The target is a bacterial helix-turn-helix domain-containing protein.

Target sequence: MSGTLVTVEQAAEQLKLHPKTVIRYIRQGRLPATRIGKAYRIERARLDEFAGVTSGHTDAGRAVRTTCIVDIPHTTREDAARITTVLNAAAMTGDAATSPLQIDTAFDPLAGSLKVVLIGSPSDAARLLDMLHLLLDSRP

Starting binder sequence: SRLEELKRALKEFAEKHEEYMSPELREQTREFLEFLENASERESRVVAMFLDILVPEFERVGKKHGLEDSKAWKRLIEIGEDFIEEVEAQ

The predicted pose of the binder on its target:
């Protein structure tokens, strides 16, 4: 059976998202789509895979898991709290498309340092590391 | 400012529609509001990444619970989407 092609609007309805959000995911490369004329078309199989409703990828527990350990020196208690809040909030998305993202933080007030441990899919870990980088880069 | 407008829209949505949000989304929202309270324009890219995570969840709340005619919901989605787009355009 050839894959069914859906429009951005149909994909948005299925995902319970705004069409603009679906277009953003396509532009970010998160949702594969083919442009036909001025419109995007999405294969049903790719949409299901994106939504995390397909069962075949995780049935054997073979999903790639990444463990990242980040040591952040020169961290005040206030910065550590702010960083921890951001990362924990981001990890609580409940995205059914990926394995749960696990975050642990430990602040050492004597050393003035924060250790962050991230465990999750490579894509989730990369996104959280990018957020962490931007947060650190925005500090005074 | 954009940040103040976003904060106001998010507070209004939470006050009107908190009952439709999952406990997890309520906590994420509370933590995001706490972050925004002291956020500056230097942190606009972090805010945009936060919004990229949360705006889809707010979209789902509105569509799942029939809030598509709510002005608070529409305003939050519009402001959130605009914030992301403006930051990405830099």
């Amino acid at each position: 059976m050839s894959g069914t092609l859906v429009t951005v609007e149909q994909a948005a309805e299925q995902l319970k998202l705004h069409p603009k959000t679906v277009i953003r995911y396509i532009r970010q490369g998160r949702l594969p789509a083919t442009r036909i004329g001025k419109a995007y078309r999405i294969e049903r199989a790719r949409l299901d895979e994106f939504a995390g409703v397909t069962s075949g990828h995780t049935d054997a527990g073979r999903a790639v898991r990444t463990t990242c350990i980040v040591d952040i020196p020169h961290t005040t208690r206030e910065d550590a709290a702010r960083i921890t809040t951001v990362l924990n909030a981001a990890a609580m998305t409940g995205d059914a498309a990926t394995s749960p993202l696990q975050i642990d933080t430990a602040f050492d007030p004597l050393a003035g340092s924060l250790k962050v441990v991230l465990i999750g899919s490579p894509s989730d870990a990369a996104r959280l590391l990018d957020m962490l980088h931007l947060l650190l880069d925005s500090r005074p | 400012s954009r940040l103040e407008e976003l904060k106001r829209a998010l507070k209004e949505f939470a006050e009107k529609h908190e009952e439709y949000m999952s406990p997890e989304l309520r906590e994420q929202t509370r933590e995001f509001l706490e972050f925004l309270e002291n956020a500056s324009e230097r942190e606009s890219r972090v805010v945009a990444m936060f919004l990229d995570i949360l705006v889809p969840e707010f979209e789902r709340v509105g569509k799942k619970h029939g809030l598509e005619d709510s002005k608070a919901w529409k305003r939050l989605i519009e402001i959130g989407e605009d914030f992301i787009e403006e930051v990405e355009a830099q």

All structures and binding outcomes here are computed predictions rather than measurements.

With Phe35Tyr and Asp52Ile, the binder is expected to bind less tightly than the starting design. Binder Phe35 lies against target Arg82, Val86 and Leu135, while binder Asp52 forms salt bridges with target Arg24 and Arg30. The variant cannot be placed reliably on the target. A hydroxyl in a largely nonpolar patch and the loss of a complementary charge are both plausible costs.

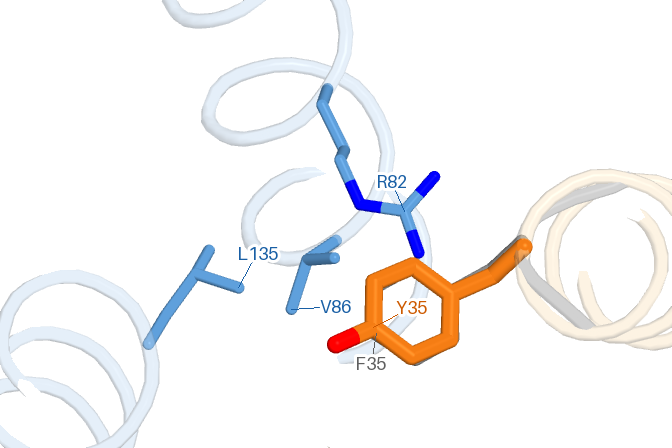
Phe35Tyr laid onto the earlier pose near target Arg82, Val86 and Leu135, with the old side chain gray, the new one orange and target residues blue. Throughout, dashed lines are the polar contacts of just the one model drawn; only those that persist from model to model count as bonds in the text.

Glu31Asp with Glu43Pro yields a binder predicted to grip less firmly than the running best, still the starting design. Originally, Glu31 in binder helix 2 touches target Thr85 and Ala89, and the binder's loop residue Glu43 pairs with target Arg82. The new binding geometry is uncertain, but proline cannot keep that salt bridge and may also distort the loop.

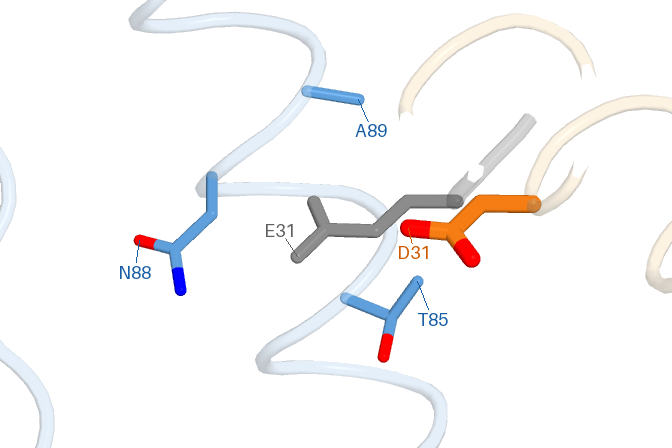
Glu31Asp beside target Thr85, Asn88 and Ala89.

Following Ala39Arg and Glu43Tyr, the target is predicted to be bound worse than by the running best. Both loop positions sit near target Arg82, which the alanine grazes and the glutamate engages in a salt bridge. No dependable structure emerges, though removing an acid and adding a positive charge beside an arginine could turn attraction into repulsion.

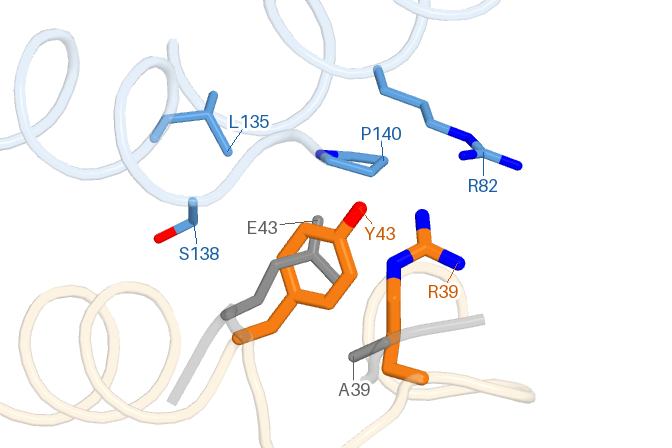
Glu43Tyr and Ala39Arg with target Arg82, Leu135, Ser138 and Pro140.

With Glu85Phe and Glu88Phe, the binder is expected to bind less tightly. In binder helix 4, Glu85 pairs with target Lys20, and position 88 skims target Arg24 and Gln28. The variant's contacts are unresolved, but this basic surface probably suits carboxylates better than bulky, uncharged rings.

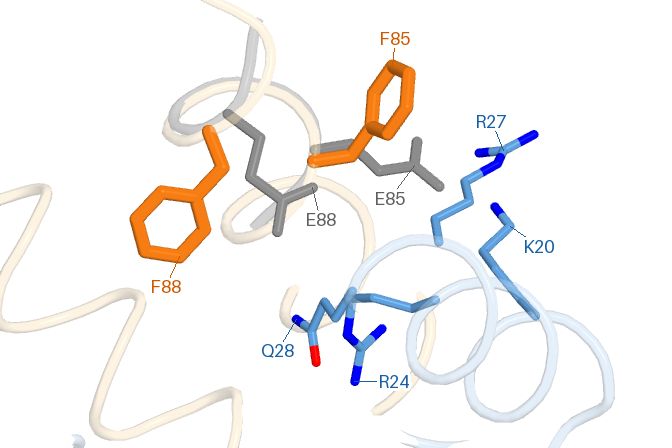
Glu88Phe and Glu85Phe laid onto the earlier pose, with target Lys20, Arg24, Arg27 and Gln28.

Ile53Val yields a binder modelled to hold the target less firmly than the running best does. Ile53, in binder helix 3, rests against target Ala90 and Thr93. Valine keeps the branching but is one carbon smaller, so it may leave this space underfilled. Without a trustworthy pose, that explanation stays tentative.

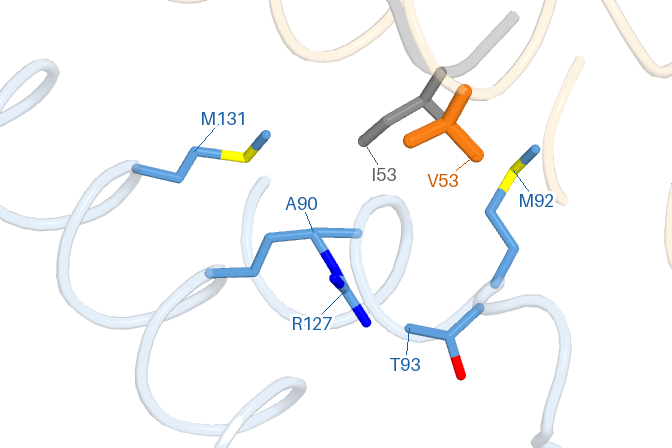
Ile53Val among target Ala90, Met92, Thr93, Arg127 and Met131.

Following Glu59Tyr, the target is predicted to be bound better than by the running best. The glutamate in binder helix 3 hydrogen-bonds to target Thr21 and the His18 backbone. Tyrosine gives up these bonds and lies across target Lys16, Leu17 and His18, where its broad ring may fit better. Binder Pro56 and Lys63 lose contacts, but helix 4 gains some: binder Glu81 bonds to target Thr21 and Arg24, and binder Asp82 pairs with target Lys20. Tyr59 is carried forward.

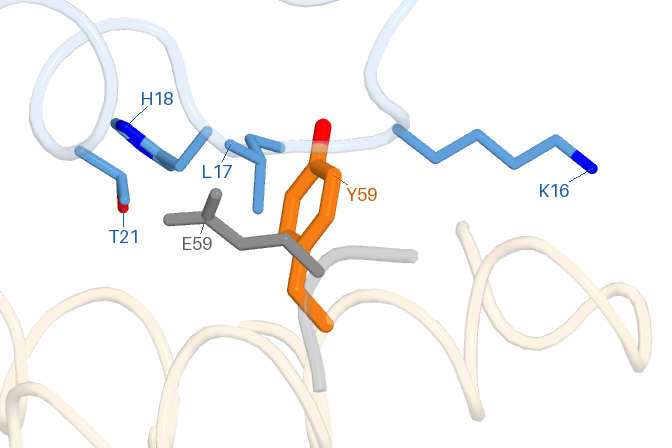
Glu59Tyr against target Lys16, Leu17, His18 and Thr21.

With Glu31His and Asn38Thr, the binder is expected to bind more tightly. In binder helix 2, histidine touches target Thr85 as the glutamate does. Binder Asn38 has no lasting contact, whereas threonine hydrogen-bonds to target Arg82. That bond may explain the gain, although the mutations are not tested separately. Binder Glu24 slips off target Met92. Both mutations join the running best.

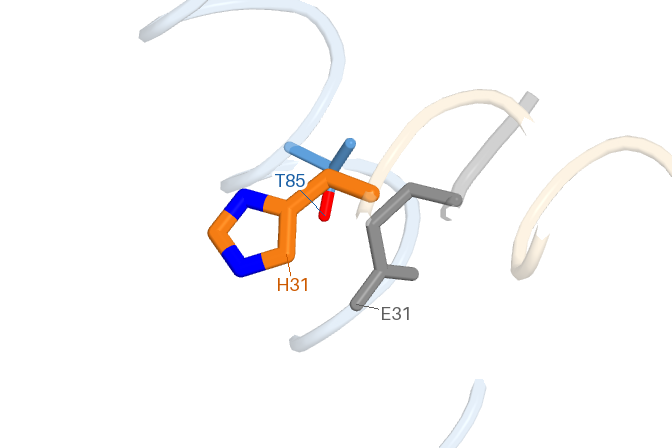
Glu31His next to target Thr85.

Ala39Asp with Met49Thr yields a binder predicted to grip less firmly than the running best. Met49 reaches from binder helix 3 to target Met131 and Leu134, and neither new residue keeps a steady contact. The binder shifts, its Phe35 leaving target Val86 and Leu135 and its Thr38 losing the bond to target Arg82. Threonine may be too short and polar to replace methionine on this hydrophobic face.

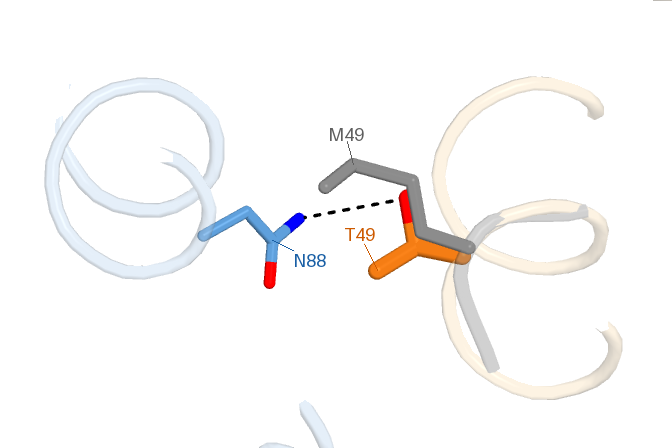
Met49Thr near target Asn88, with the old binder laid onto the new pose.

Following Phe32Val and Glu88Asp, the target is expected to be bound far worse than by the running best. Binder Glu88 now leans on target Arg24, which the shorter aspartate hardly reaches. Binder position 32 has no persistent target contact in either form. So small a contact change does not explain the large drop; losing the phenylalanine might disturb the binder's own packing.

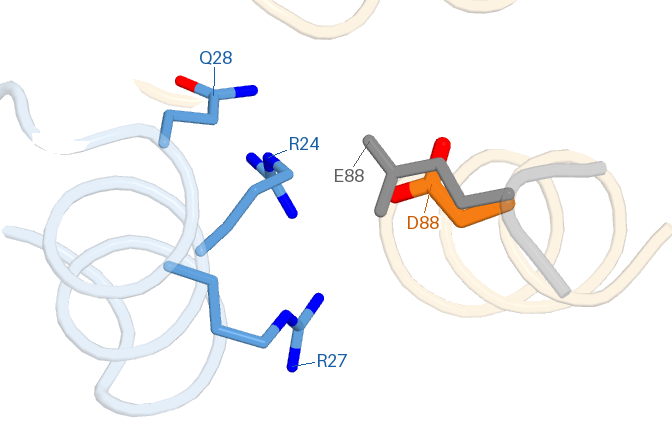
Glu88Asp beside target Arg24, Arg27 and Gln28.

With Arg42Gly and Glu81Leu, the binder is expected to bind much less tightly. Binder Arg42 hydrogen-bonds to the backbone of target Ser138 and Arg139 and touches Pro140, and glycine keeps almost none of this. Binder Leu81 meets target His18 and Lys20 but cannot reproduce the glutamate's bonds to target Thr21 and Arg24. Binder Asp82 also loses its salt bridge. Polar losses at either site could account for the decline.

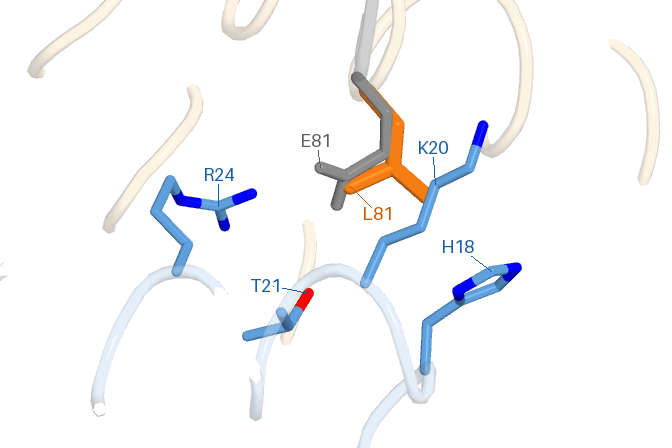
Glu81Leu with target His18, Lys20, Thr21 and Arg24.

Glu24Ser with Phe50Leu yields a binder computed to grip far more firmly than the running best. Binder Ser24 hydrogen-bonds to target Thr93, where the longer glutamate has no stable partner. Binder Leu50 keeps the phenylalanine's contacts with target Val86 and Ala89 and adds Ala90 and Met131. Smaller side chains may let the helices seat more closely: binder Gln28 trades contact with target Met92 for a bond to the target's Ala91 backbone, and binder His31 and Glu34 reach target Asn88 and Thr85, respectively. Both mutations are kept, their separate shares unknown.

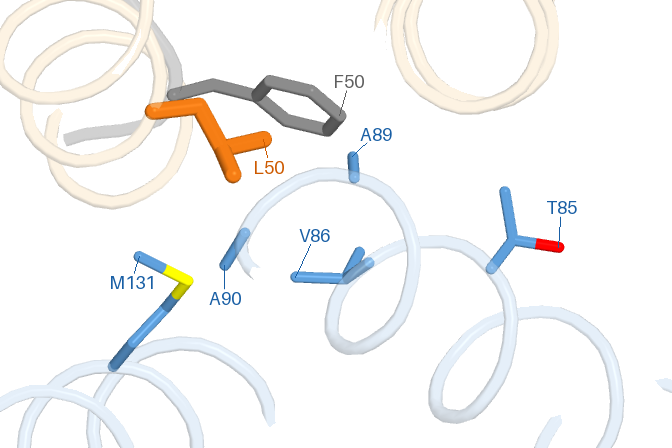
Phe50Leu among target Thr85, Val86, Ala89, Ala90 and Met131.

Following Phe32Tyr and Ala39Tyr, predicted binding is worse than for the running best. Before and after, these binder positions only brush target Ala89 and Arg82, respectively. Binder Arg42 gains contact with target Ser138, but binder Phe35 parts from target Leu135. The added bulk may unsettle neighboring packing while contributing little itself.

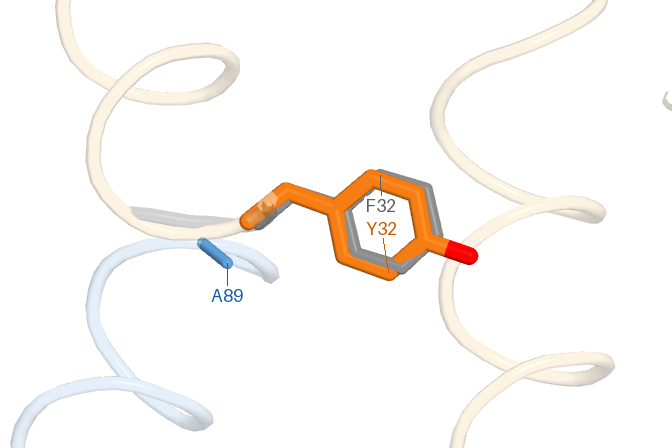
Phe32Tyr near target Ala89.

With His31Asp, the binder is expected to bind about as tightly as the running best. Histidine touches target Asn88 and Ala89, while aspartate touches target Thr85 and Ala89. The exchange appears even, suggesting that this position tolerates differences in size and charge. The binder keeps His31.

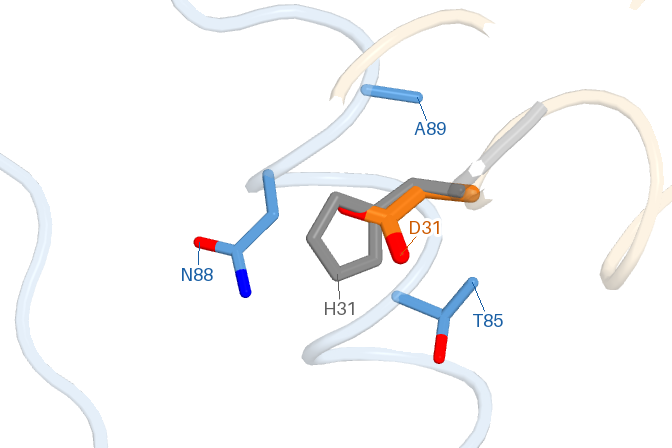
His31Asp beside target Thr85, Asn88 and Ala89.

Asp52Asn with Tyr59Val yields a binder predicted to hold on less firmly. In the running best, binder Asp52 forms salt bridges with target Arg24, Arg30 and Arg127; neutral asparagine instead hydrogen-bonds to target Gln28. Valine retains only target Leu17 from the tyrosine's footprint, and binder Pro56 and Arg60 lose contacts along the same target loop. New packing around target Ala91 and Met92 apparently cannot offset the lost charge and coverage.

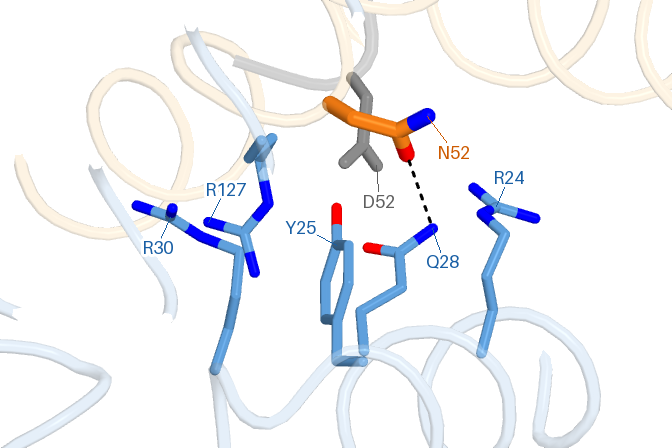
Asp52Asn with target Arg24, Tyr25, Gln28, Arg30 and Arg127.

Following Ala39Leu and Leu54Met, the target is expected to be bound worse than by the running best. These binder positions remain at the fringe of target Arg82 and Ala89, respectively, and binder Arg42 adds contact with target Ser138. The contacts do not explain the decline.

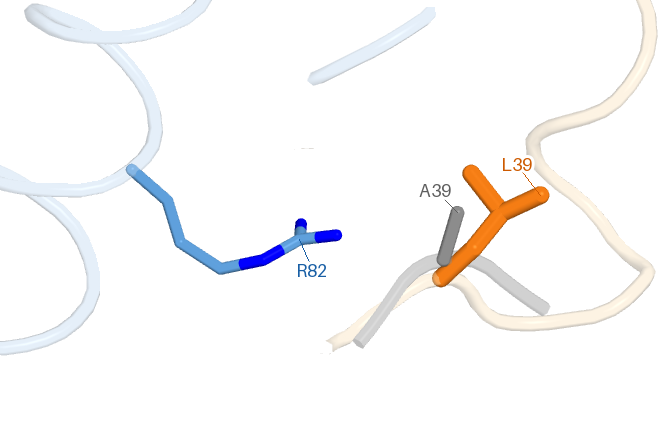
Ala39Leu near target Arg82.

With Asp52Ser and Ile84Arg, the binder is expected to bind far less tightly. Serine loses the aspartate's salt bridges and scarcely reaches target Arg127. Binder Ile84 rests on target Arg24, whereas its replacement finds no steady partner. The binder moves, taking its Tyr59 from target Lys16 and Leu17 to target Leu5 and Thr34. Making the binder more positive opposite a cluster of arginines plausibly drives the displacement.

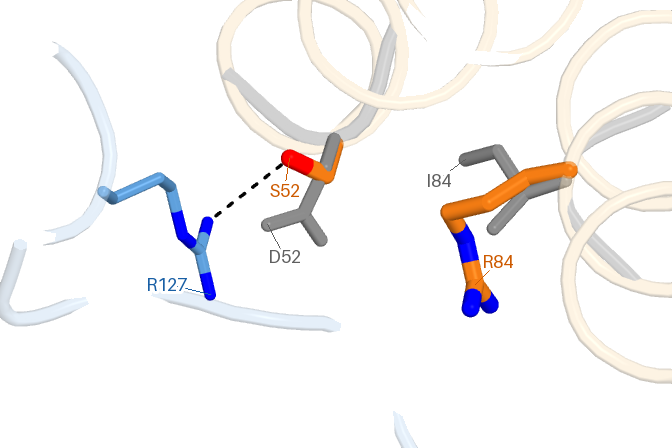
Asp52Ser and Ile84Arg with target Arg127, the old binder laid onto the new pose.

Glu34Leu with Leu54Met yields a binder modelled to grip about as firmly as the running best. Binder position 34 touches target Thr85 as either glutamate or leucine, suggesting that this contact needs no charge. Binder position 54 stays marginal to target Ala89. Binder Ile53 picks up target Met92 without a clear benefit, and neither mutation is kept.

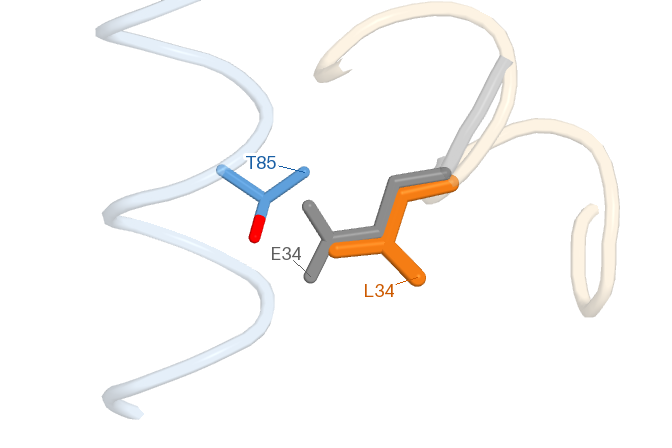
Glu34Leu next to target Thr85.

The best design overall carries Glu24Ser, Glu31His, Asn38Thr, Phe50Leu and Glu59Tyr, and is predicted to bind far better than the start, with a confidently modelled interface.

Final binder sequence: SRLEELKRALKEFAEKHEEYMSPSLREQTRHFLEFLETASERESRVVAMLLDILVPEFYRVGKKHGLEDSKAWKRLIEIGEDFIEEVEAQ

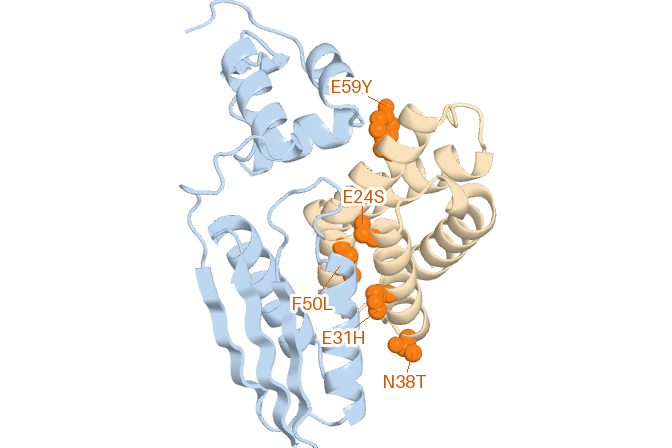
The final complex, with the target pale blue, the binder pale orange and side chains that differ from the start as orange spheres.

The predictions favor a closely fitted hydrophobic center, with binder Phe35, Val46, Met49, Leu50 and Ile53 covering the target face formed by Val86, Ala89, Ala90, Met131, Leu134 and Leu135. Size appears to matter position by position: isoleucine beats valine at binder position 53, while leucine at 50, together with a small hydrogen-bonding serine at 24, beats the larger originals. Tyrosine at binder position 59 suits the target loop from Lys16 to His18.

Around this center, the predictions favor acids facing the target's basic residues: binder Asp52 for target Arg24, Arg30 and Arg127; binder Glu81, Asp82 and Glu85 for the target's Lys20 and Arg24 patch; and binder Glu43 for target Arg82. Binder Thr38 and Arg42 add hydrogen bonds, while binder positions 31 and 34 appear more permissive. Most of these preferences are inferred from paired mutations. Taken together, they advise against removing those acids, placing positive charge opposite the target's arginines, shortening binder Met49 or Ile53, and replacing binder Phe32 or Ala39, where every variant tried is predicted to bind less well.